# Mutations in a minibinder against a Bacteroidota aminotransferase-fold enzyme

Target, an aminotransferase class I/II-fold pyridoxal phosphate-dependent enzyme from Bacteroidota: MGDRYESHLRKLRQTLRINSLQYRRAIAEYFPAETRISQPQGGFFLWVELDKRISTVELYKMALKQGISIAPGRMFTLQNQFDNCMRLRYGLPWSDQLEHTLKTLGTLAKSLYTL

Starting binder, 71 residues: SENDPYNLSREQLERIFENLKRKLRRLKREGAPEEEIMDVKDGLYFLKELLDRNGIDVADFGVDEVLEKYQ

The target site comprised a strand surface bearing Phe45, Trp47, Arg87 and Arg89, flanked by the Ser38–Gly43 and Phe76–Phe82 segments. The binder met it with an N-terminal loop and two helices. All structures and binding effects in this document were computed, not measured. Each mutant was compared with its parent, the best design up to that point.

## Ile16Leu

Predicted affinity for Ile16Leu was higher than for the parent, and the mutation was kept. In the binder's first helix, Ile16 had packed against target Phe76 and Thr77, whereas Leu16 retained only Phe76. Binder Ser1, Arg15 and Asp39 also lost contacts. Leucine generally suits a helix better than β-branched isoleucine, which may have helped, but the contacts did not explain the gain.

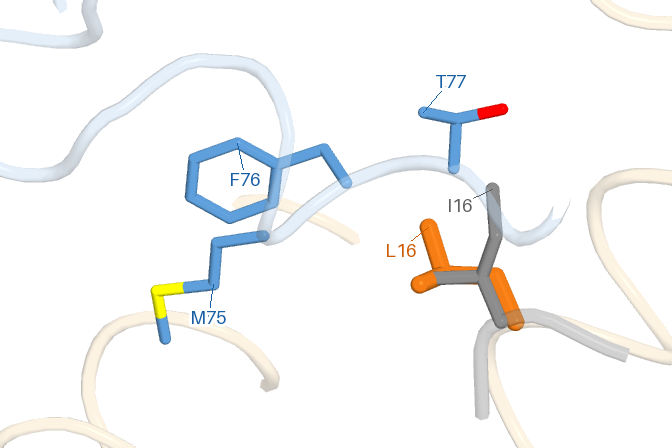
Ile16Leu beside target Met75, Phe76 and Thr77, with the old side chain gray, the new one orange and target residues blue. In every panel, a dashed line is a polar contact in that particular model; the description keeps to bonds found in a majority of the models.

## Phe46Leu

The computed effect of Phe46Leu on binding was an improvement, making this mutant the parent. In the second helix, Phe46 had lain against target Phe45, Trp47, Phe76 and Arg87; the smaller leucine touched Trp47 and Phe76. The binder shifted and its Asn3 lost contacts, while its Tyr6 gained hydrogen bonds to target Trp47 and Glu49 and its Pro5 a backbone hydrogen bond to target Gln81. The benefit probably came from this reseating of the loop.

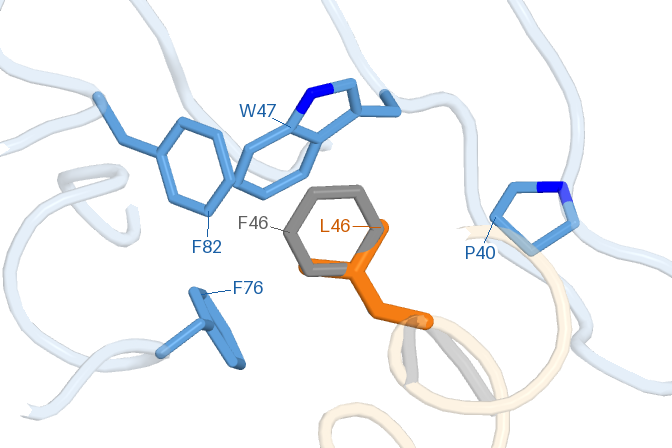
Phe46Leu near target Pro40, Trp47, Phe76 and Phe82, with the old binder laid onto the new pose.

## Tyr6Trp + Asp42Phe

The Tyr6Trp + Asp42Phe mutant was expected to bind far less tightly than the parent and was discarded. No reliable binding arrangement emerged. Tryptophan removed the hydroxyl from a loop residue that had hydrogen-bonded to target Trp47 and Glu49. Phenylalanine removed the second-helix charge that had paired with target Arg87 and Arg89. Either loss, or the added bulk, could have been responsible.

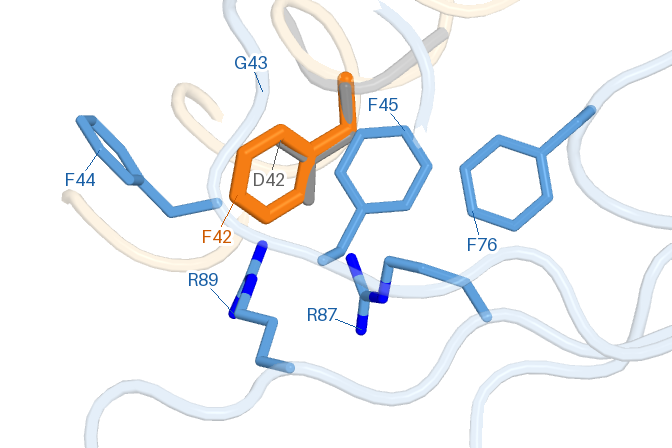
Asp42Phe laid onto the parent's pose, near target Phe45, Phe76, Arg87 and Arg89.

## Leu8Trp

Leu8Trp had lower predicted affinity than the parent and was dropped. Leu8, in the binder's loop, had only grazed target Gln79 and Gln81. Tryptophan packed against target Thr77, Gln81 and Phe82, but the backbone hydrogen bond from binder residue 5 to Gln81 disappeared. The large ring may have gained its contacts by disturbing the loop.

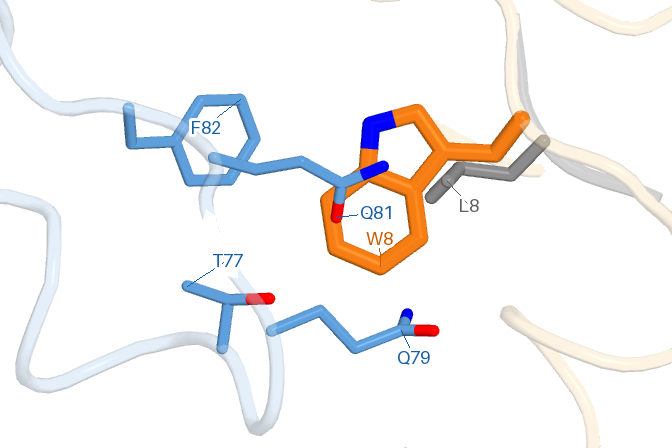
Leu8Trp beside target Thr77, Gln79, Gln81 and Phe82.

## Glu49Tyr + Ile56Val

Together, Glu49Tyr + Ile56Val improved modelled binding, and both were carried forward. Binder Glu49, in the second helix, had hydrogen-bonded to target Ser38 and packed on Pro40. Tyrosine preserved these interactions and added packing on Ser38, although binder Pro5 lost contact with target Phe82. Binder loop position 56 had no persistent target contact before or after. An aromatic face plausibly suited the uncharged Ser38–Pro40 patch, but neither mutation was tested alone.

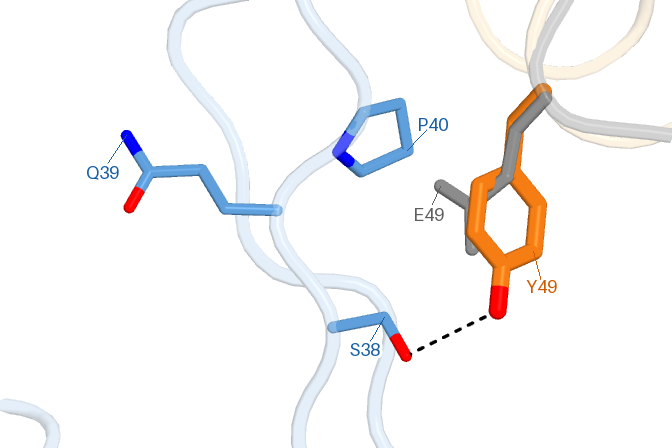
Glu49Tyr beside target Ser38, Gln39 and Pro40.

## Leu8Val + Leu46Phe

The Leu8Val + Leu46Phe mutant was predicted to bind about as well as the parent, which was retained. Val8 remained peripheral, just brushing target Gln81. The restored Phe46 kept leucine's contacts with target Trp47 and Phe76 and also reached Phe82. This additional aromatic packing brought no net benefit in this combination.

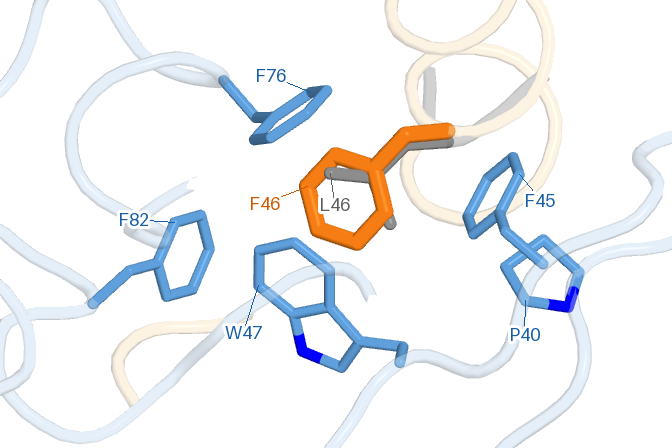
Leu46Phe among target Pro40, Phe45, Trp47, Phe76 and Phe82.

## Leu46Phe

Computed affinity for Leu46Phe alone was far below the parent's, and the mutant was rejected. The ring again touched target Trp47 and Phe76, but now met Phe45 and Arg87 instead of Phe82, as in the starting design. The binder shifted, losing the hydrogen bonds from its Pro5 to target Gln81 and from its Tyr6 to target Trp47 and Glu49. Comparison with the preceding mutant suggested that the loop sequence influenced whether phenylalanine could fit without breaking these bonds.

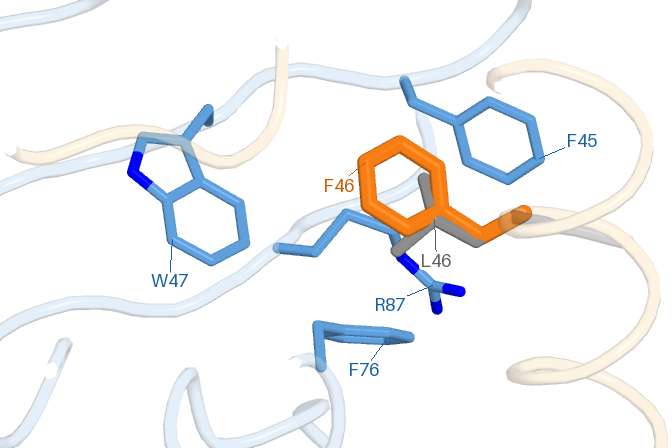
Leu46Phe near target Phe45, Trp47, Phe76 and Arg87, with the old binder laid onto the new pose.

## Asp42Glu

The predicted effect of Asp42Glu was a large reduction in binding, so aspartate stayed. Glutamate maintained the salt bridges to target Arg87 and Arg89 and the packing on Phe45 and Arg87, and added packing on Arg89. Elsewhere, binder Gln12 lost its hydrogen bond to target Gln79. The extra methylene may have strained the fit, although the contacts did not account for so large a drop.

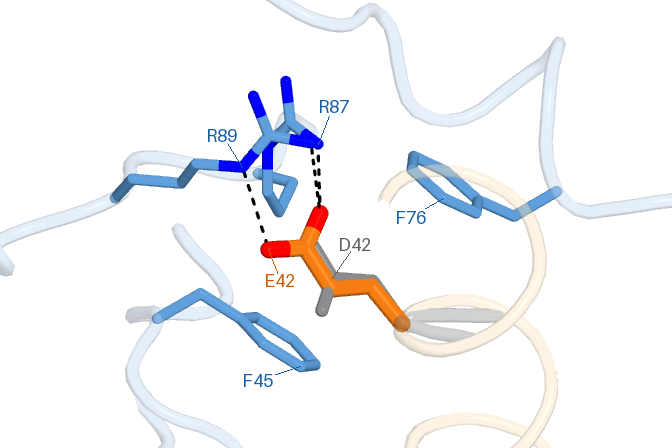
Asp42Glu beside target Phe45, Phe76, Arg87 and Arg89.

## Met38Ser

The Met38Ser mutant was expected to match the parent in binding and was not adopted. Met38, in the second helix, had made only marginal contact with target Arg89. The mutant gained a backbone hydrogen bond between this position and Arg89, and binder Pro5 regained packing on target Phe82. The methionine side chain appeared dispensable, and the new contacts offered no evident advantage.

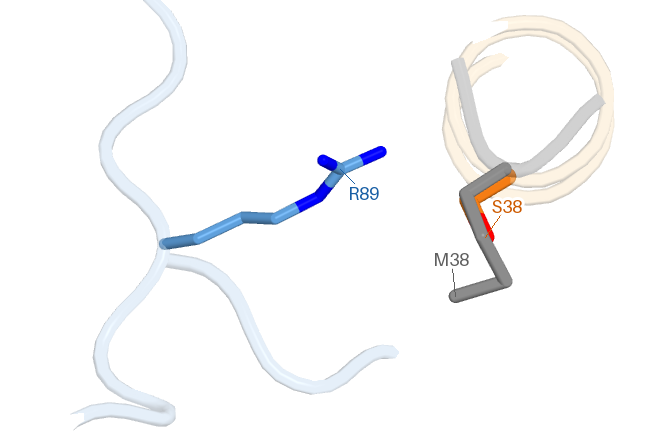
Met38Ser beside target Arg89.

## Glu35Arg + Tyr49Phe

Glu35Arg + Tyr49Phe had a predicted affinity similar to the parent's, and neither mutation was kept. Binder position 35, in the second helix, only skimmed target Arg89 with either charge. Phe49 lost the hydrogen bond to target Ser38 but still packed on Ser38 and Pro40. Unless the two mutations offset each other, the ring at position 49 mattered more than its hydroxyl.

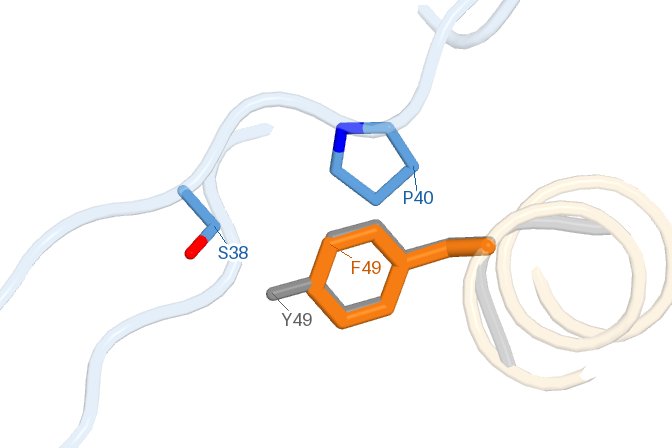
Tyr49Phe beside target Ser38 and Pro40.

## Arg15Gly + Tyr45Lys

Arg15Gly + Tyr45Lys sharply reduced modelled binding, and the pair was discarded. Binder Tyr45, in the second helix, had covered target Gly42, Gly43 and Phe45. Lysine gained a hydrogen bond to the Gly42 backbone but lost Gly43, and probably covered the exposed glycine backbone less well than a flat ring. Binder Arg15 had only lightly touched target Leu78 and Gln79, and glycine kept just the faint Leu78 contact. Glycine could also have destabilized the first helix, so the cause remained unresolved.

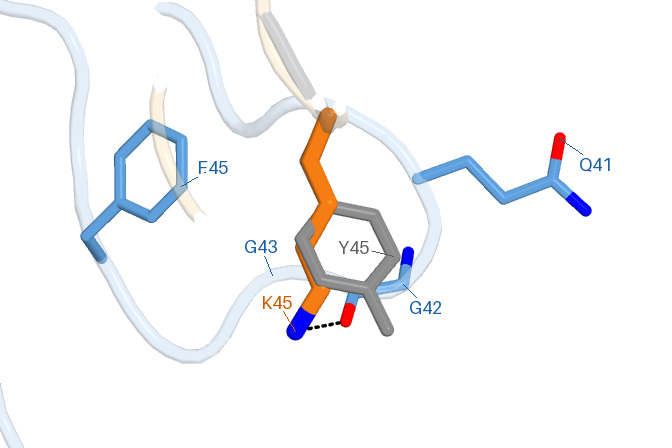
Tyr45Lys beside target Gln41, Gly42, Gly43 and Phe45.

## Asn3Val

The Asn3Val mutant was predicted to bind about as tightly as the parent and was not taken forward. Neither side chain at this binder loop position contacted the target consistently, which fitted the neutral result. Binder Pro5 again picked up packing on target Phe82 without apparent benefit.

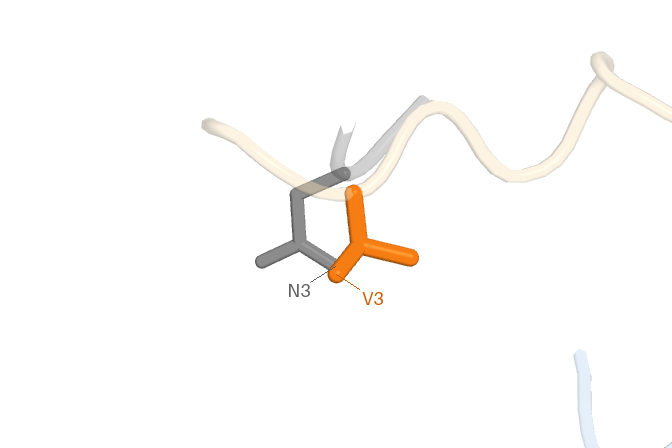
Asn3Val, with no target residue close enough to be drawn.

## Gly43Leu

Predicted affinity for Gly43Leu was far lower than for the parent, so glycine was retained. Binder Gly43 lay in the second helix, just within reach of target Phe76, and the mutant yielded no dependable model of the complex. Glycine probably allowed a close approach that left no room for leucine.

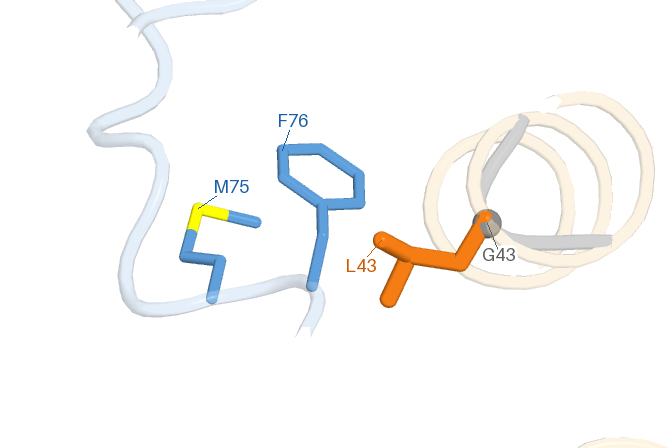
Gly43Leu laid onto the parent's pose, near target Met75 and Phe76.

## Pro5Ser + Leu46Phe

The computed effect of Pro5Ser + Leu46Phe was an improvement, and this mutant became the parent. Binder Ser5 preserved proline's backbone hydrogen bond to target Gln81. Binder Phe46 added target Phe82 to the Trp47 and Phe76 contacts, and binder Leu16 gained packing on target Thr77.

Because Leu46Phe alone had fared much worse in the same parent, serine made the difference between those two mutants. A more flexible loop may have accommodated the ring while keeping its hydrogen bonds. Pro5Ser was not tested alone, so it remained unknown whether phenylalanine added to the gain.

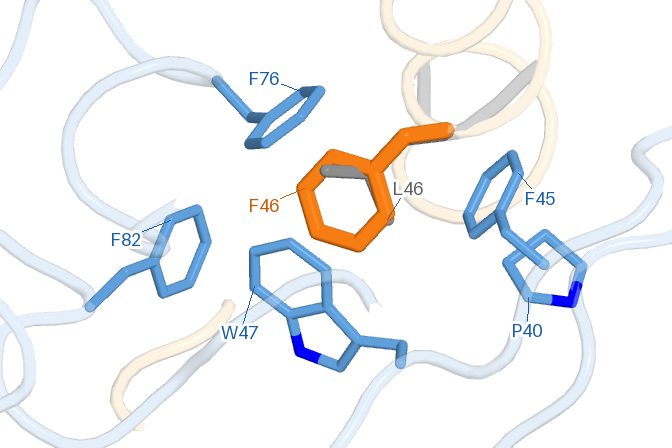
Leu46Phe among target Pro40, Phe45, Trp47, Phe76 and Phe82.

## Tyr6Arg + Asp42Met

The Tyr6Arg + Asp42Met mutant was expected to bind far more weakly than the parent and was rejected. It could not be placed on the target with confidence. Arginine replaced a ring that had hydrogen-bonded to target Trp47 and Glu49 and packed on both and on Phe82. Uncharged methionine could not reproduce the salt bridges to target Arg87 and Arg89. The two effects could not be separated.

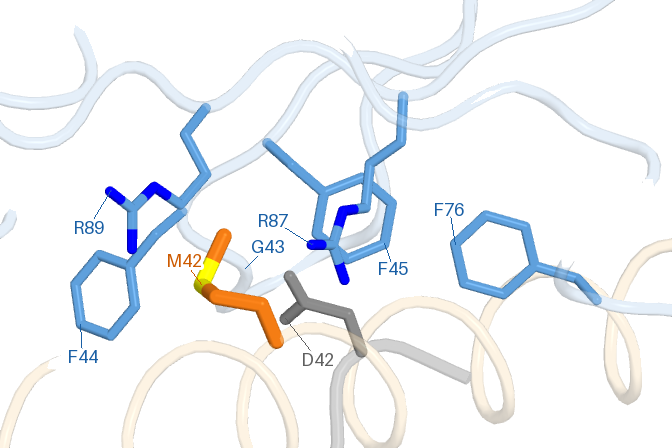
Asp42Met near target Phe45, Phe76, Arg87 and Arg89.

## Gln12His

Gln12His had lower predicted affinity than the parent and was dropped. In the first helix, binder Gln12 had both packed on and hydrogen-bonded to target Gln79; histidine kept only the packing. Binder Leu16 also lost target Thr77, while binder Ser5 gained target Phe82. The rigid imidazole probably could not reproduce the hydrogen-bond geometry of the flexible amide.

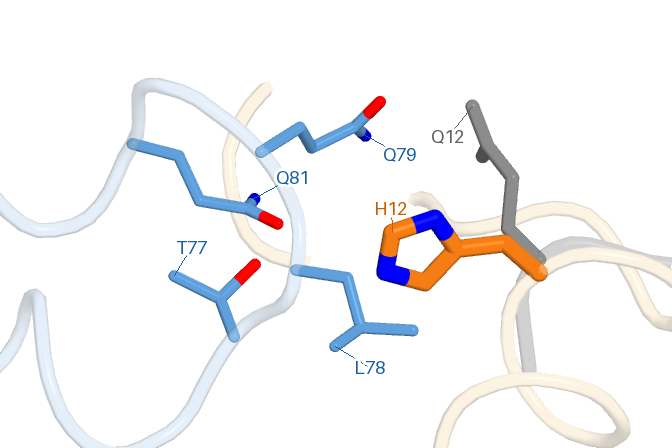
Gln12His beside target Thr77, Leu78, Gln79 and Gln81.

## The best design and the target's preferences

The best design carried Pro5Ser + Ile16Leu + Glu49Tyr + Ile56Val, with position 46 returned to phenylalanine. Its interface was modelled with confidence, and its predicted binding was far better than that of the starting binder.

Final sequence: SENDSYNLSREQLERLFENLKRKLRRLKREGAPEEEIMDVKDGLYFLKYLLDRNGVDVADFGVDEVLEKYQ

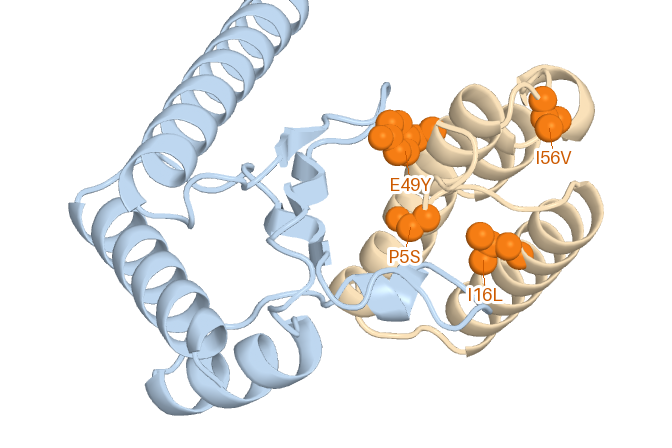
The final complex, with the target pale blue, the binder pale orange and side chains that differ from the start as orange spheres.

Along the binder's second helix, the predictions favored a short acidic side chain at 42, which together with Asp39 paired with target Arg87 and Arg89, and glycine at 43 for clearance near target Phe76. Position 46 suited a hydrophobic residue against target Trp47 and Phe76: leucine with Pro5, or phenylalanine with Ser5. Paired mutations more tentatively supported aromatic rings at 45, over target Gly42, Gly43 and Phe45, and at 49, against target Ser38 and Pro40.

In the binder's loop and first helix, the favored arrangement had Tyr6 hydrogen-bonded to target Trp47 and Glu49, the backbone of residue 5 to target Gln81, and Gln12 to target Gln79. Binder Leu16 and Asn19 packed on target Thr77 and Leu78, respectively. Binder positions 3, 35 and 38 tolerated the substitutions tried.

The predictions argued against bulk at binder positions 8 and 43, lengthening Asp42, replacing Tyr6 and Asp42 together, and adding packing at the expense of the loop's hydrogen bonds.